The target is the flagellar secretion chaperone FliS from unclassified Candidatus Tectomicrobia: MNARNSYAAYRDVGVKTASPVQLVVLLYEGAVKHIRKGEALLQGEDTFHEAAEHLLKAMGIITELAGVLKPHASPELARNLSGIYQYVLGLISKSLRERDPEALPEAAGIMESLGAAWREISQGAA

The starting binder is a nanobody, numbered sequentially along its chain: DVQLQASGGGSVQAGGSLRLSCVASQNISDFVFVGWYRQVPGSQRERVALISDDKTYYAGSVEGRFTISRDNAKNSIYLQMNNLKPEDSAVYYCRALSFRDYWGQGTQVTVSS

The two are predicted to dock like this:
């Protein structure tokens, strides 16, 4: 249900027949966008509520990524990705708890590097 | 923390072959992506070949001529380059990506006509 709603939102940007890798790329990009928006808003006065909305959305997307990738990944890859996602979720949670953006550049960087590699793969196949 | 040592570059004539090697300081099965990129001065690094979950991905310009492989027991990633062209001249970098994005120091490949 929630994965389908996020999926439908990305379809509205003109992706009609996305491959599984292309869908993963869109989720990574969404997570990075929300982490960075939350980071910027945490630096503002009286904008914590808006920052938290973005950071919680990013956490939801990262959780959704695990579900999207698991059926297509070997047990070893699924384990490695789960470790990475738990680490990133921990960085975002720390930022929310402490109202401090310090950990968010690392969280965004990890997701951006992985998403970029998936994007390169999706483009090379075309 | 993770060190990647690239080797095997050199000079060859067009039509020749080279084999690049990259040795990692830890188990390469711990990475989501491993592979090779190349860079010509003044340009961005471009993907040559990647492995993820035993699937291989090639740039269109090298497909059919280059073969990526790995040997988990030796923590090594290889790039066999056949039918080399002057356009393949570049510094070749190995990459391993998981939590962190690790790059080797590069090895020069020069293909003369």
């Amino acid at each position: 249900m929630n994965a389908r709603n996020s999926y439908a939102a990305y379809r509205d940007v003109g992706v009609k027949t996305a491959s599984p890798v292309q869908l993963v790329v869109l989720l990574y990009e969404g997570a990075v966008k929300h982490i960075r928006k939350g980071e910027a808003l945490l630096q503002g006065e009286d904008t914590f509520h808006e920052a938290a909305e973005h950071l919680l959305k990013a956490m939801g997307i990262i959780t959704e990524l695990a579900g999207v990738l698991k059926p297509h990944a070997s047990p070893e890859l699924a384990r490695n990705l789960s470790g990475i996602y738990q680490y990133v979720l921990g960085l975002i949670s720390k930022s929310l708890r402490e109202r401090d953006p310090e950990a968010l550049p690392e969280a965004a960087g990890i997701m951006e590097s992985l998403g970029a590699a998936w994007r390169e793969i999706s483009q090379g196949a075309a | 923390d993770v060190q990647l040592q690239a080797s095997g570059g050199g000079s060859v004539q067009a039509g020749g072959s080279l084999r690049l090697s990259c040795v990692a300081s830890q188990n390469i099965s711990d990475f989501v992506f491993v592979g090779w990129y190349r860079q010509v001065p003044g340009s961005q690094r471009e993907r040559v070949a990647l492995i993820s979950d035993d699937k291989t991905y090639y740039a269109g310009s090298v497909e059919g001529r280059f073969t990526i492989s790995r040997d988990n027991a030796k923590n090594s990633i290889y790039l066999q380059m056949n039918n080399l062209k002057p356009e393949d001249s570049a510094v070749y970098y190995c990459r391993a990506l998981s939590f962190r994005d690790y790059w080797g120091q590069g090895t020069q490949v020069t293909v003369s006509s």

All structures and binding effects described here are predicted by computation, and none is measured.

The first candidate carries L97F in CDR3, where the binder's leucine rests against target S113 and L114. The L97F variant should bind the target far less tightly than the starting design, which remains the template for further replacements. No reliable binding pose emerges. A likely reason is that the rigid, larger ring does not fit the space that leucine fills against this helix.

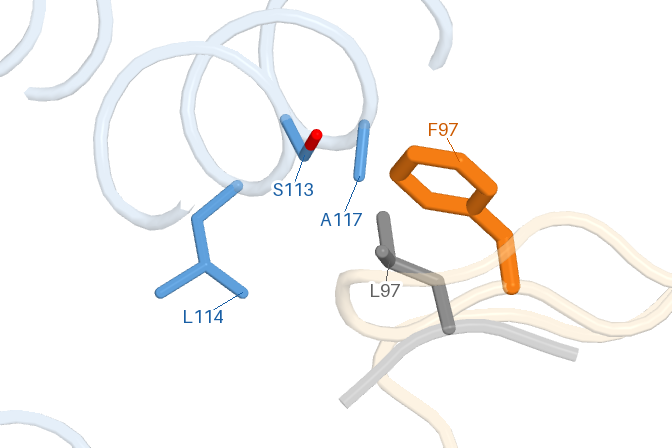
L97F beside target S113, L114 and A117, with the old side chain in gray, the new one in orange and target residues in blue. The close-ups each come from a single predicted structure, whose polar contacts are dashed; some don't hold up in repeat predictions, and the text doesn't count them.

L50R/R100K alters a CDR2 leucine that lies against target I121 and a CDR3 arginine that forms a salt bridge with target E106. This mutant should bind much less avidly than the template. Its placement on FliS is uncertain. Arginine may bring an unwelcome charge to a hydrophobic contact, or the shorter lysine may pair less well with the glutamate; the effects cannot be separated.

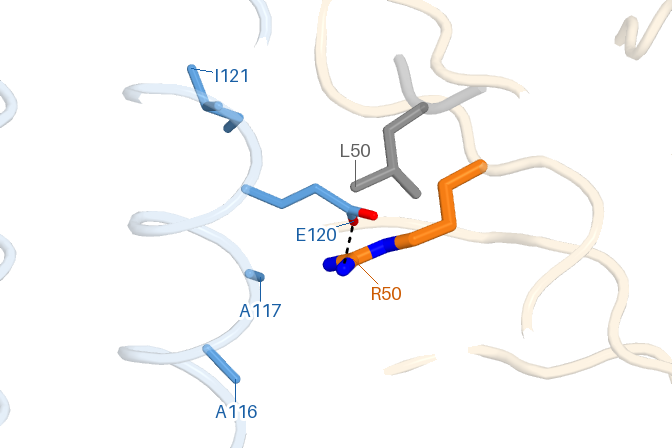
L50R near target A116, A117, E120 and I121.

S29H/D53K changes two polar contacts. Binder S29 in CDR1 hydrogen-bonds to target E76 and, through its backbone, to N80, while binder D53 in CDR2 hydrogen-bonds to target S74 and touches L77. The probable effect on binding is a severe impairment relative to the template. No well-defined complex results. A long, positive lysine plausibly cannot reproduce the aspartate's hydrogen bonds, although the histidine may also contribute.

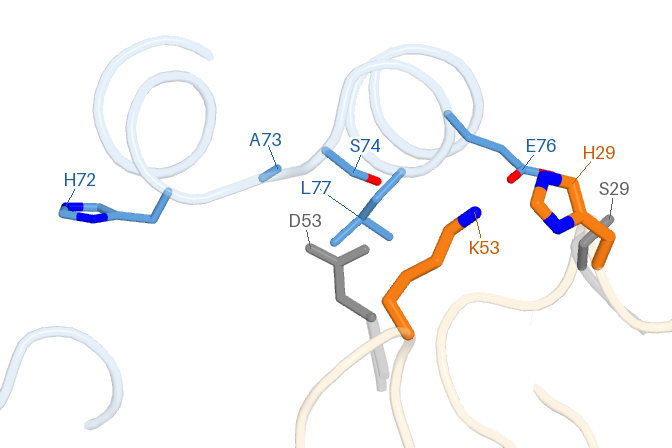
S29H/D53K laid onto the template's pose, near target S74, E76 and L77.

F33Y adds a hydroxyl to a CDR1 ring that sits among target L114, A117, W118 and I121. Once F33Y is made, the predicted interaction is badly undermined compared with the template's. The variant cannot be placed with confidence. This nonpolar patch probably offers the hydroxyl neither room nor a hydrogen-bond partner to compensate for the water it must shed.

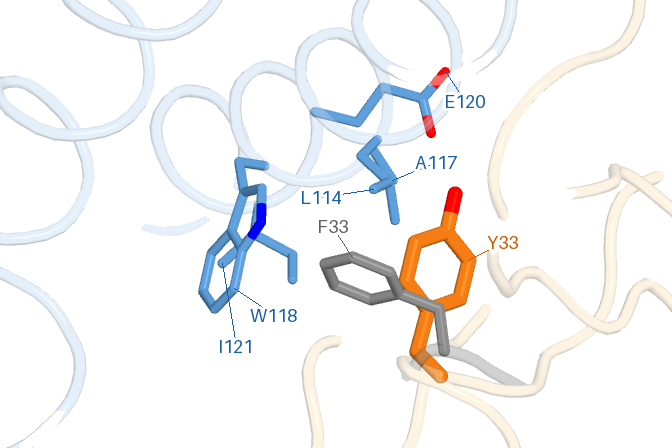
F33Y laid onto the template's pose, among target L114, A117, W118 and I121.

V32N/R100F replaces the CDR1 valine that contacts target L77, L81 and L114, together with the arginine paired with target E106. The bottom line is much poorer predicted binding than the template's. No dependable pose is found. Either replacement could be responsible, since asparagine puts a polar amide among leucines and phenylalanine cannot form a salt bridge.

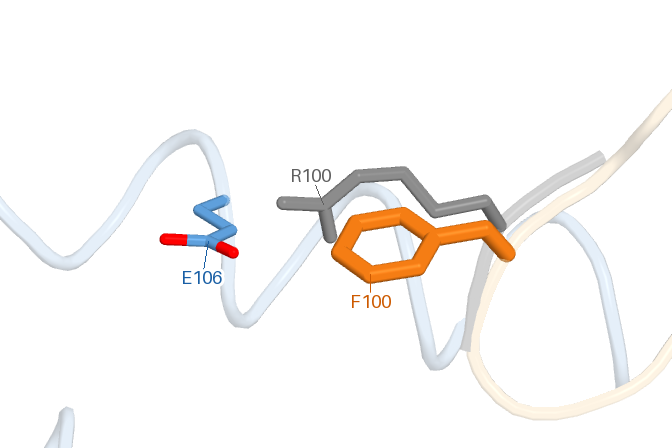
R100F laid onto the template's pose, beside target E106.

S98L/F99Y changes adjacent CDR3 residues. Binder S98 only grazes target I84 and L114, whereas binder F99 lies against target G83, I84 and Y87. The variant should bind far less tightly than the template. Its binding geometry is unresolved. Both side chains grow, so crowding between the loop and the target helices is a possible cause.

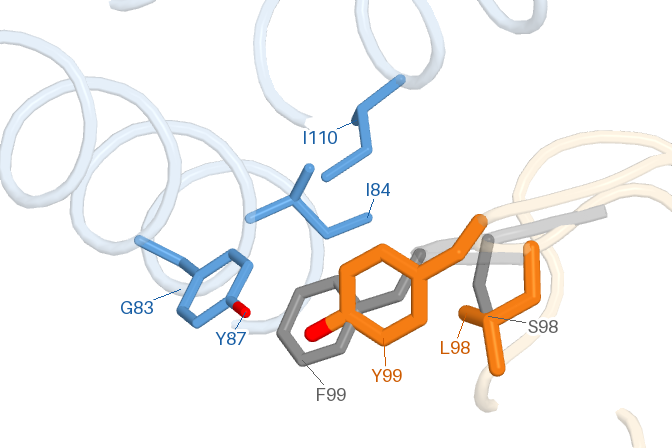
S98L/F99Y near target G83, I84, Y87 and I110.

Y58H/F99L combines a replacement in CDR2, where the tyrosine has only marginal contact with target G124, with another at the phenylalanine facing target G83, I84 and Y87. This mutant should bind more avidly than the template, and it becomes the new template. Binder L99 keeps target I84 and Y87, gives up G83 and reaches I110, while binder H58 remains peripheral. A better fit of the branched leucine among these hydrophobic side chains is the likely explanation, although neither replacement is tested alone.

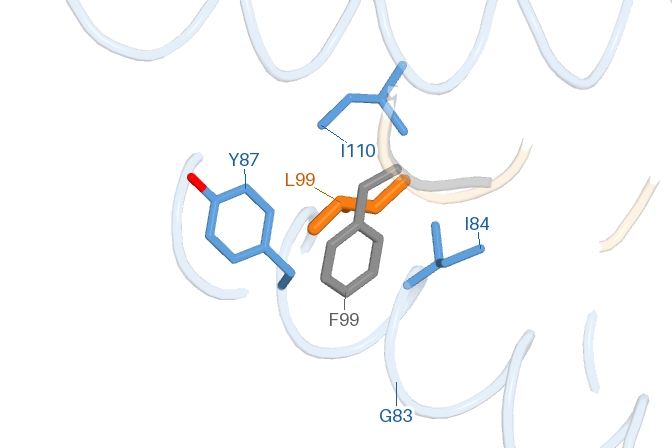
F99L among target G83, I84, Y87 and I110.

L99A shortens the leucine that now contacts target I84, Y87 and I110. A large impairment relative to the template is probable. The alanine variant has no convincing pose. A methyl group presumably cannot span the patch, which suggests that hydrophobic bulk at binder position 99 helps anchor the complex.

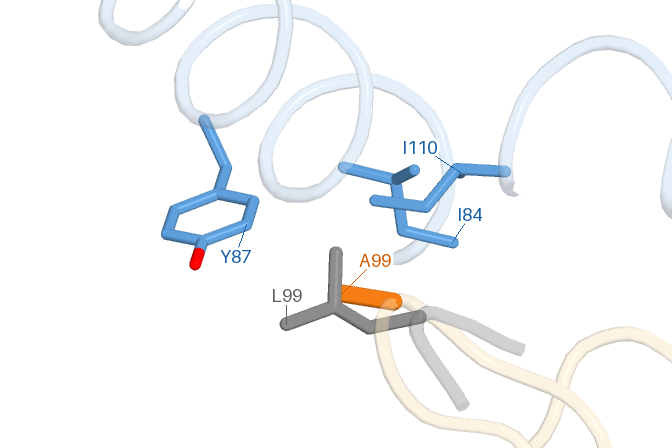
L99A facing target I84, Y87 and I110.

S29R replaces a serine that, in the current template, only brushes target E76 and N80. Once S29R is made, the modelled interaction is strengthened, and the template now carries S29R/Y58H/F99L. Binder R29 lies along target E76, forms a salt bridge with it and makes a backbone hydrogen bond to target N80. The long, positive side chain probably suits a glutamate that serine struggles to reach in this pose.

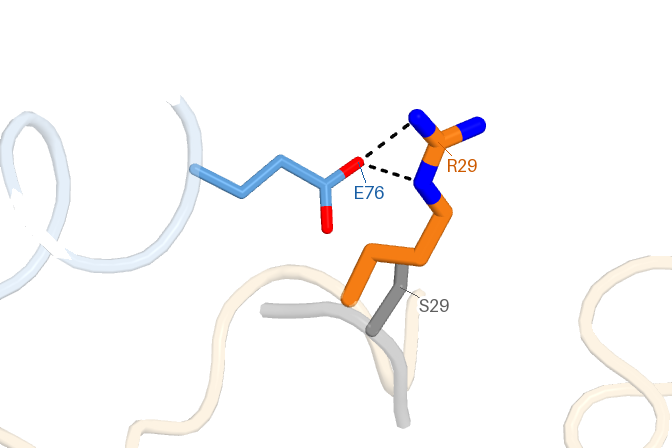
S29R beside target E76.

R95H alters a CDR3 arginine that forms a salt bridge with target E120 in the starting design but only skims S113, A117 and E120 in the template. The net result is far poorer predicted binding. Binder H95 makes no consistent target contact, and the framework residue Y37 loses its hydrogen bond and packing with target E120. Binder R47 gains a salt bridge with that glutamate and contact with target A117, and binder D30 gains a backbone hydrogen bond to target N80. These gains apparently do not compensate, so R95 may help organize its neighbors.

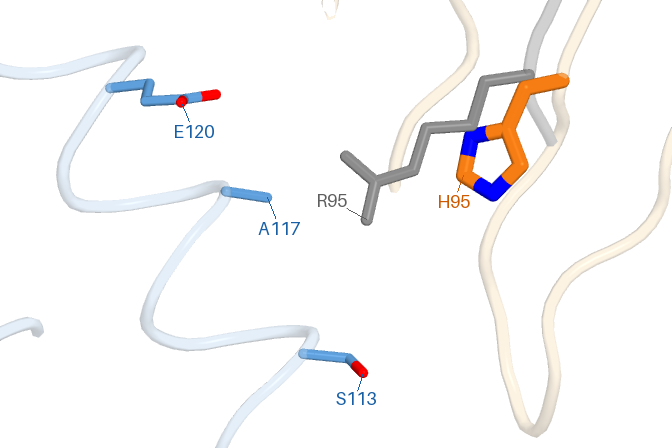
R95H near target S113, A117 and E120.

L99V places a smaller branched side chain where the leucine meets target I84, Y87 and I110. The L99V variant should bind much less tightly than the template. Valine touches the same residues, so the contacts alone do not explain the loss. Being shorter and branched nearer the backbone, it may fill the space less completely.

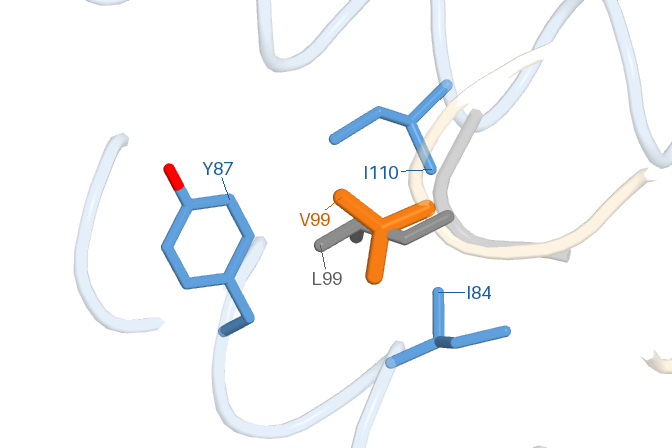
L99V facing target I84, Y87 and I110.

A59M/L99W enlarges a CDR2 alanine in glancing contact with target A125 and the leucine set against target I84, Y87 and I110. This mutant should bind far less avidly than the template. Binder M59 finds no stable partner, and binder W99 contacts target G83 and I84 but loses Y87 and I110. The indole is probably too large to sit as leucine does, though a cost from methionine cannot be excluded.

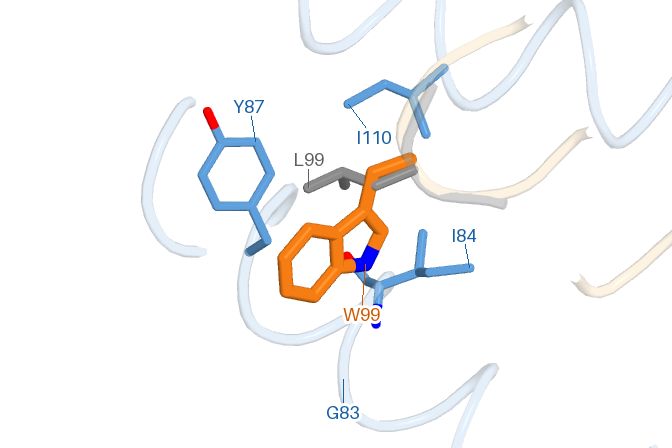
L99W among target G83, I84, Y87 and I110.

D101S removes a negative charge from a CDR3 position that lightly touches target S113. Its probable effect is a major impairment compared with the template. Binder S101 has no persistent contact with the target. So small a change in contacts does not account for the result; the aspartate may instead support the shape of the loop.

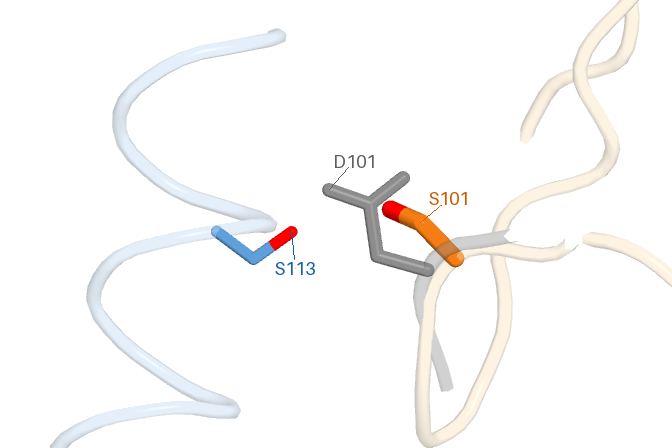
D101S near target S113.

L50A/R95L trims the leucine lying against target I121 and replaces the arginine at the fringe of target S113, A117 and E120. Once both replacements are made, the interaction is expected to be much weaker than the template's. No trustworthy pose is obtained. Lost hydrophobic contact and the loss of the arginine, already costly in R95H, could each contribute.

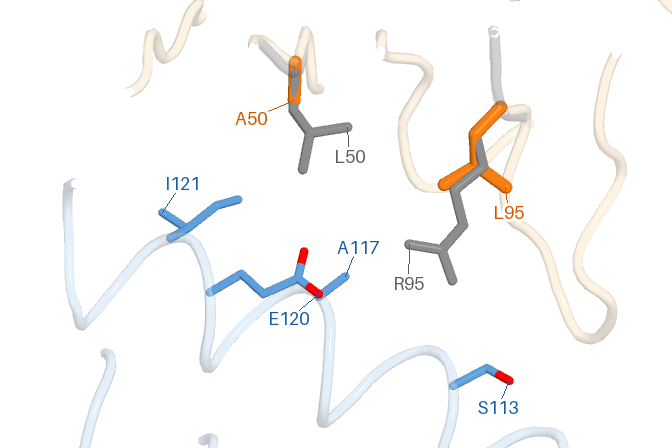
L50A/R95L laid onto the template's pose, near target S113, A117, E120 and I121.

F31H changes a CDR1 phenylalanine that makes only slight contact with target N80. The bottom line on F31H is far poorer computed binding than the template's. The complex is poorly defined, and direct contacts offer little explanation. The phenylalanine may brace CDR1 from within, positioning binder V32 and F33 in a way that the more polar histidine cannot.

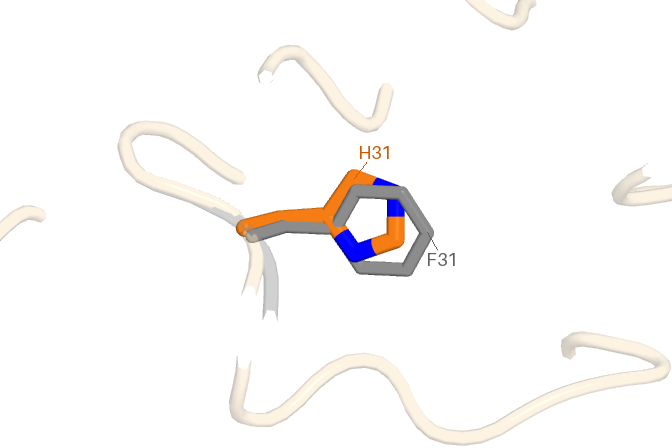
F31H, with no target residue close enough to be drawn.

L50V/Y57L replaces two CDR2 residues that both press against target I121. The variant should bind far less tightly than the template. It settles into no clear pose. Both new side chains are hydrophobic but smaller, which suggests that covering this isoleucine depends on reach and shape as well. The share of each replacement is unknown.

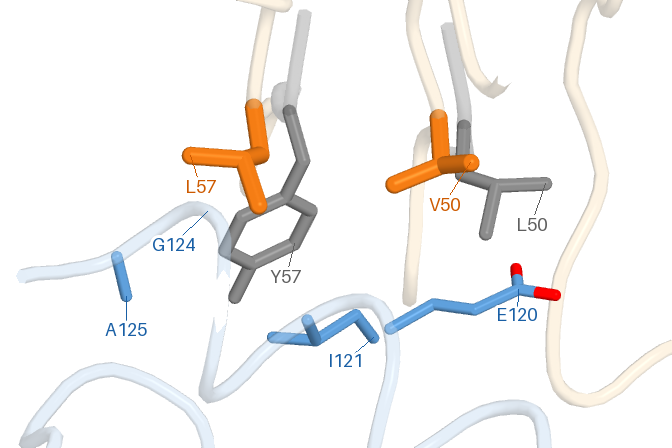
L50V/Y57L near target E120, I121, G124 and A125.

D30H replaces a CDR1 aspartate that just reaches target N80. The D30H mutant should bind less avidly than the template. Binder H30 makes the same faint contact, so the interface shows no evident cause. An effect on loop conformation or on the neighboring binder R29 is possible.

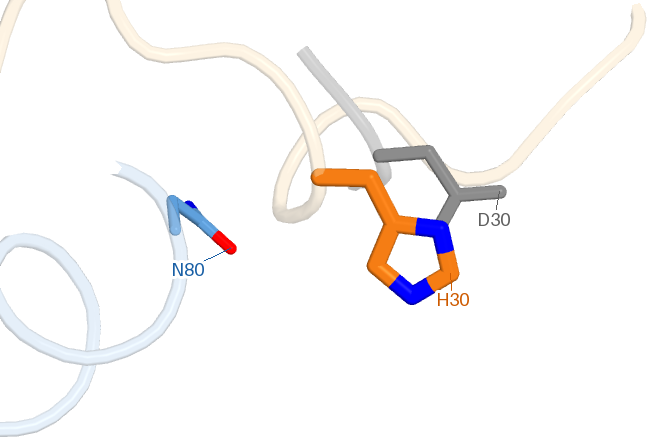
D30H beside target N80.

L97G/L99D replaces two CDR3 leucines, the first against target S113 and L114 and the second against target I84, Y87 and I110. A severe impairment relative to the template is probable. The binder adopts a different pose, in which its G97 has no lasting contact. Binder D99 forms a salt bridge with target R119, touches K33 and makes a backbone hydrogen bond to R36, but sits near the like charge of target E29. These contacts probably reflect displacement after the loss of hydrophobic anchoring.

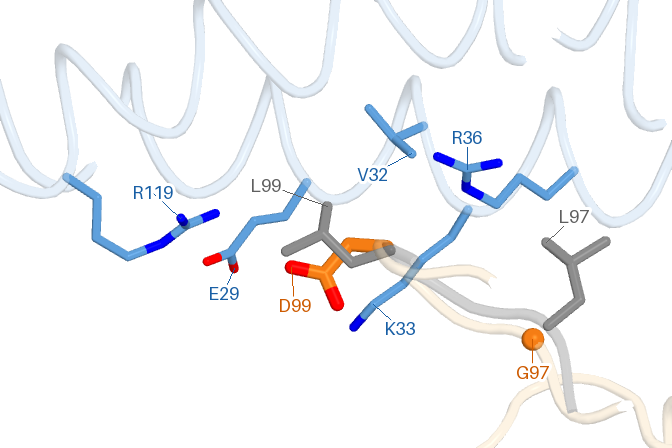
L97G/L99D with the template binder laid onto the new pose, near target E29, V32, K33, R36 and R119.

The best design overall carries S29R/Y58H/F99L, has a confidently modelled interface and is predicted to bind far better than the starting nanobody: DVQLQASGGGSVQAGGSLRLSCVASQNIRDFVFVGWYRQVPGSQRERVALISDDKTYHAGSVEGRFTISRDNAKNSIYLQMNNLKPEDSAVYYCRALSLRDYWGQGTQVTVSS

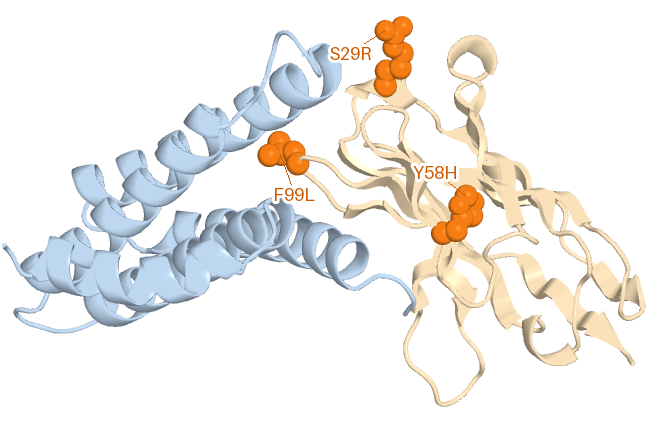
The whole final complex, with the target in pale blue, the binder in pale orange and the S29R/Y58H/F99L side chains as orange spheres.

The predictions favor a binder that covers the hydrophobic faces of the FliS helices with closely fitted nonpolar side chains. Binder V32 meets target L81 and L114, and binder F33 places an unsubstituted ring among target L114, A117, W118 and I121. Binder L50 and Y57 cover target I121, and binder L97 lies against target S113 and L114. At binder position 99, leucine is the favored side chain for target I84, Y87 and I110.

Around this core, the predictions favor complementary polar groups: arginines at binder positions 29 and 100 for target E76 and E106, binder D53 for target S74, and the framework residues Y37 and R47 at target E120. They also favor keeping binder D30, F31, R95 and D101, although these scarcely contact the target. The changes to avoid are a shorter side chain at binder position 99, a phenyl ring at 97 and a hydroxyl on F33. The paired replacements suggest, less directly, that charged or polar groups and mismatched sizes are also poorly tolerated elsewhere in the hydrophobic core.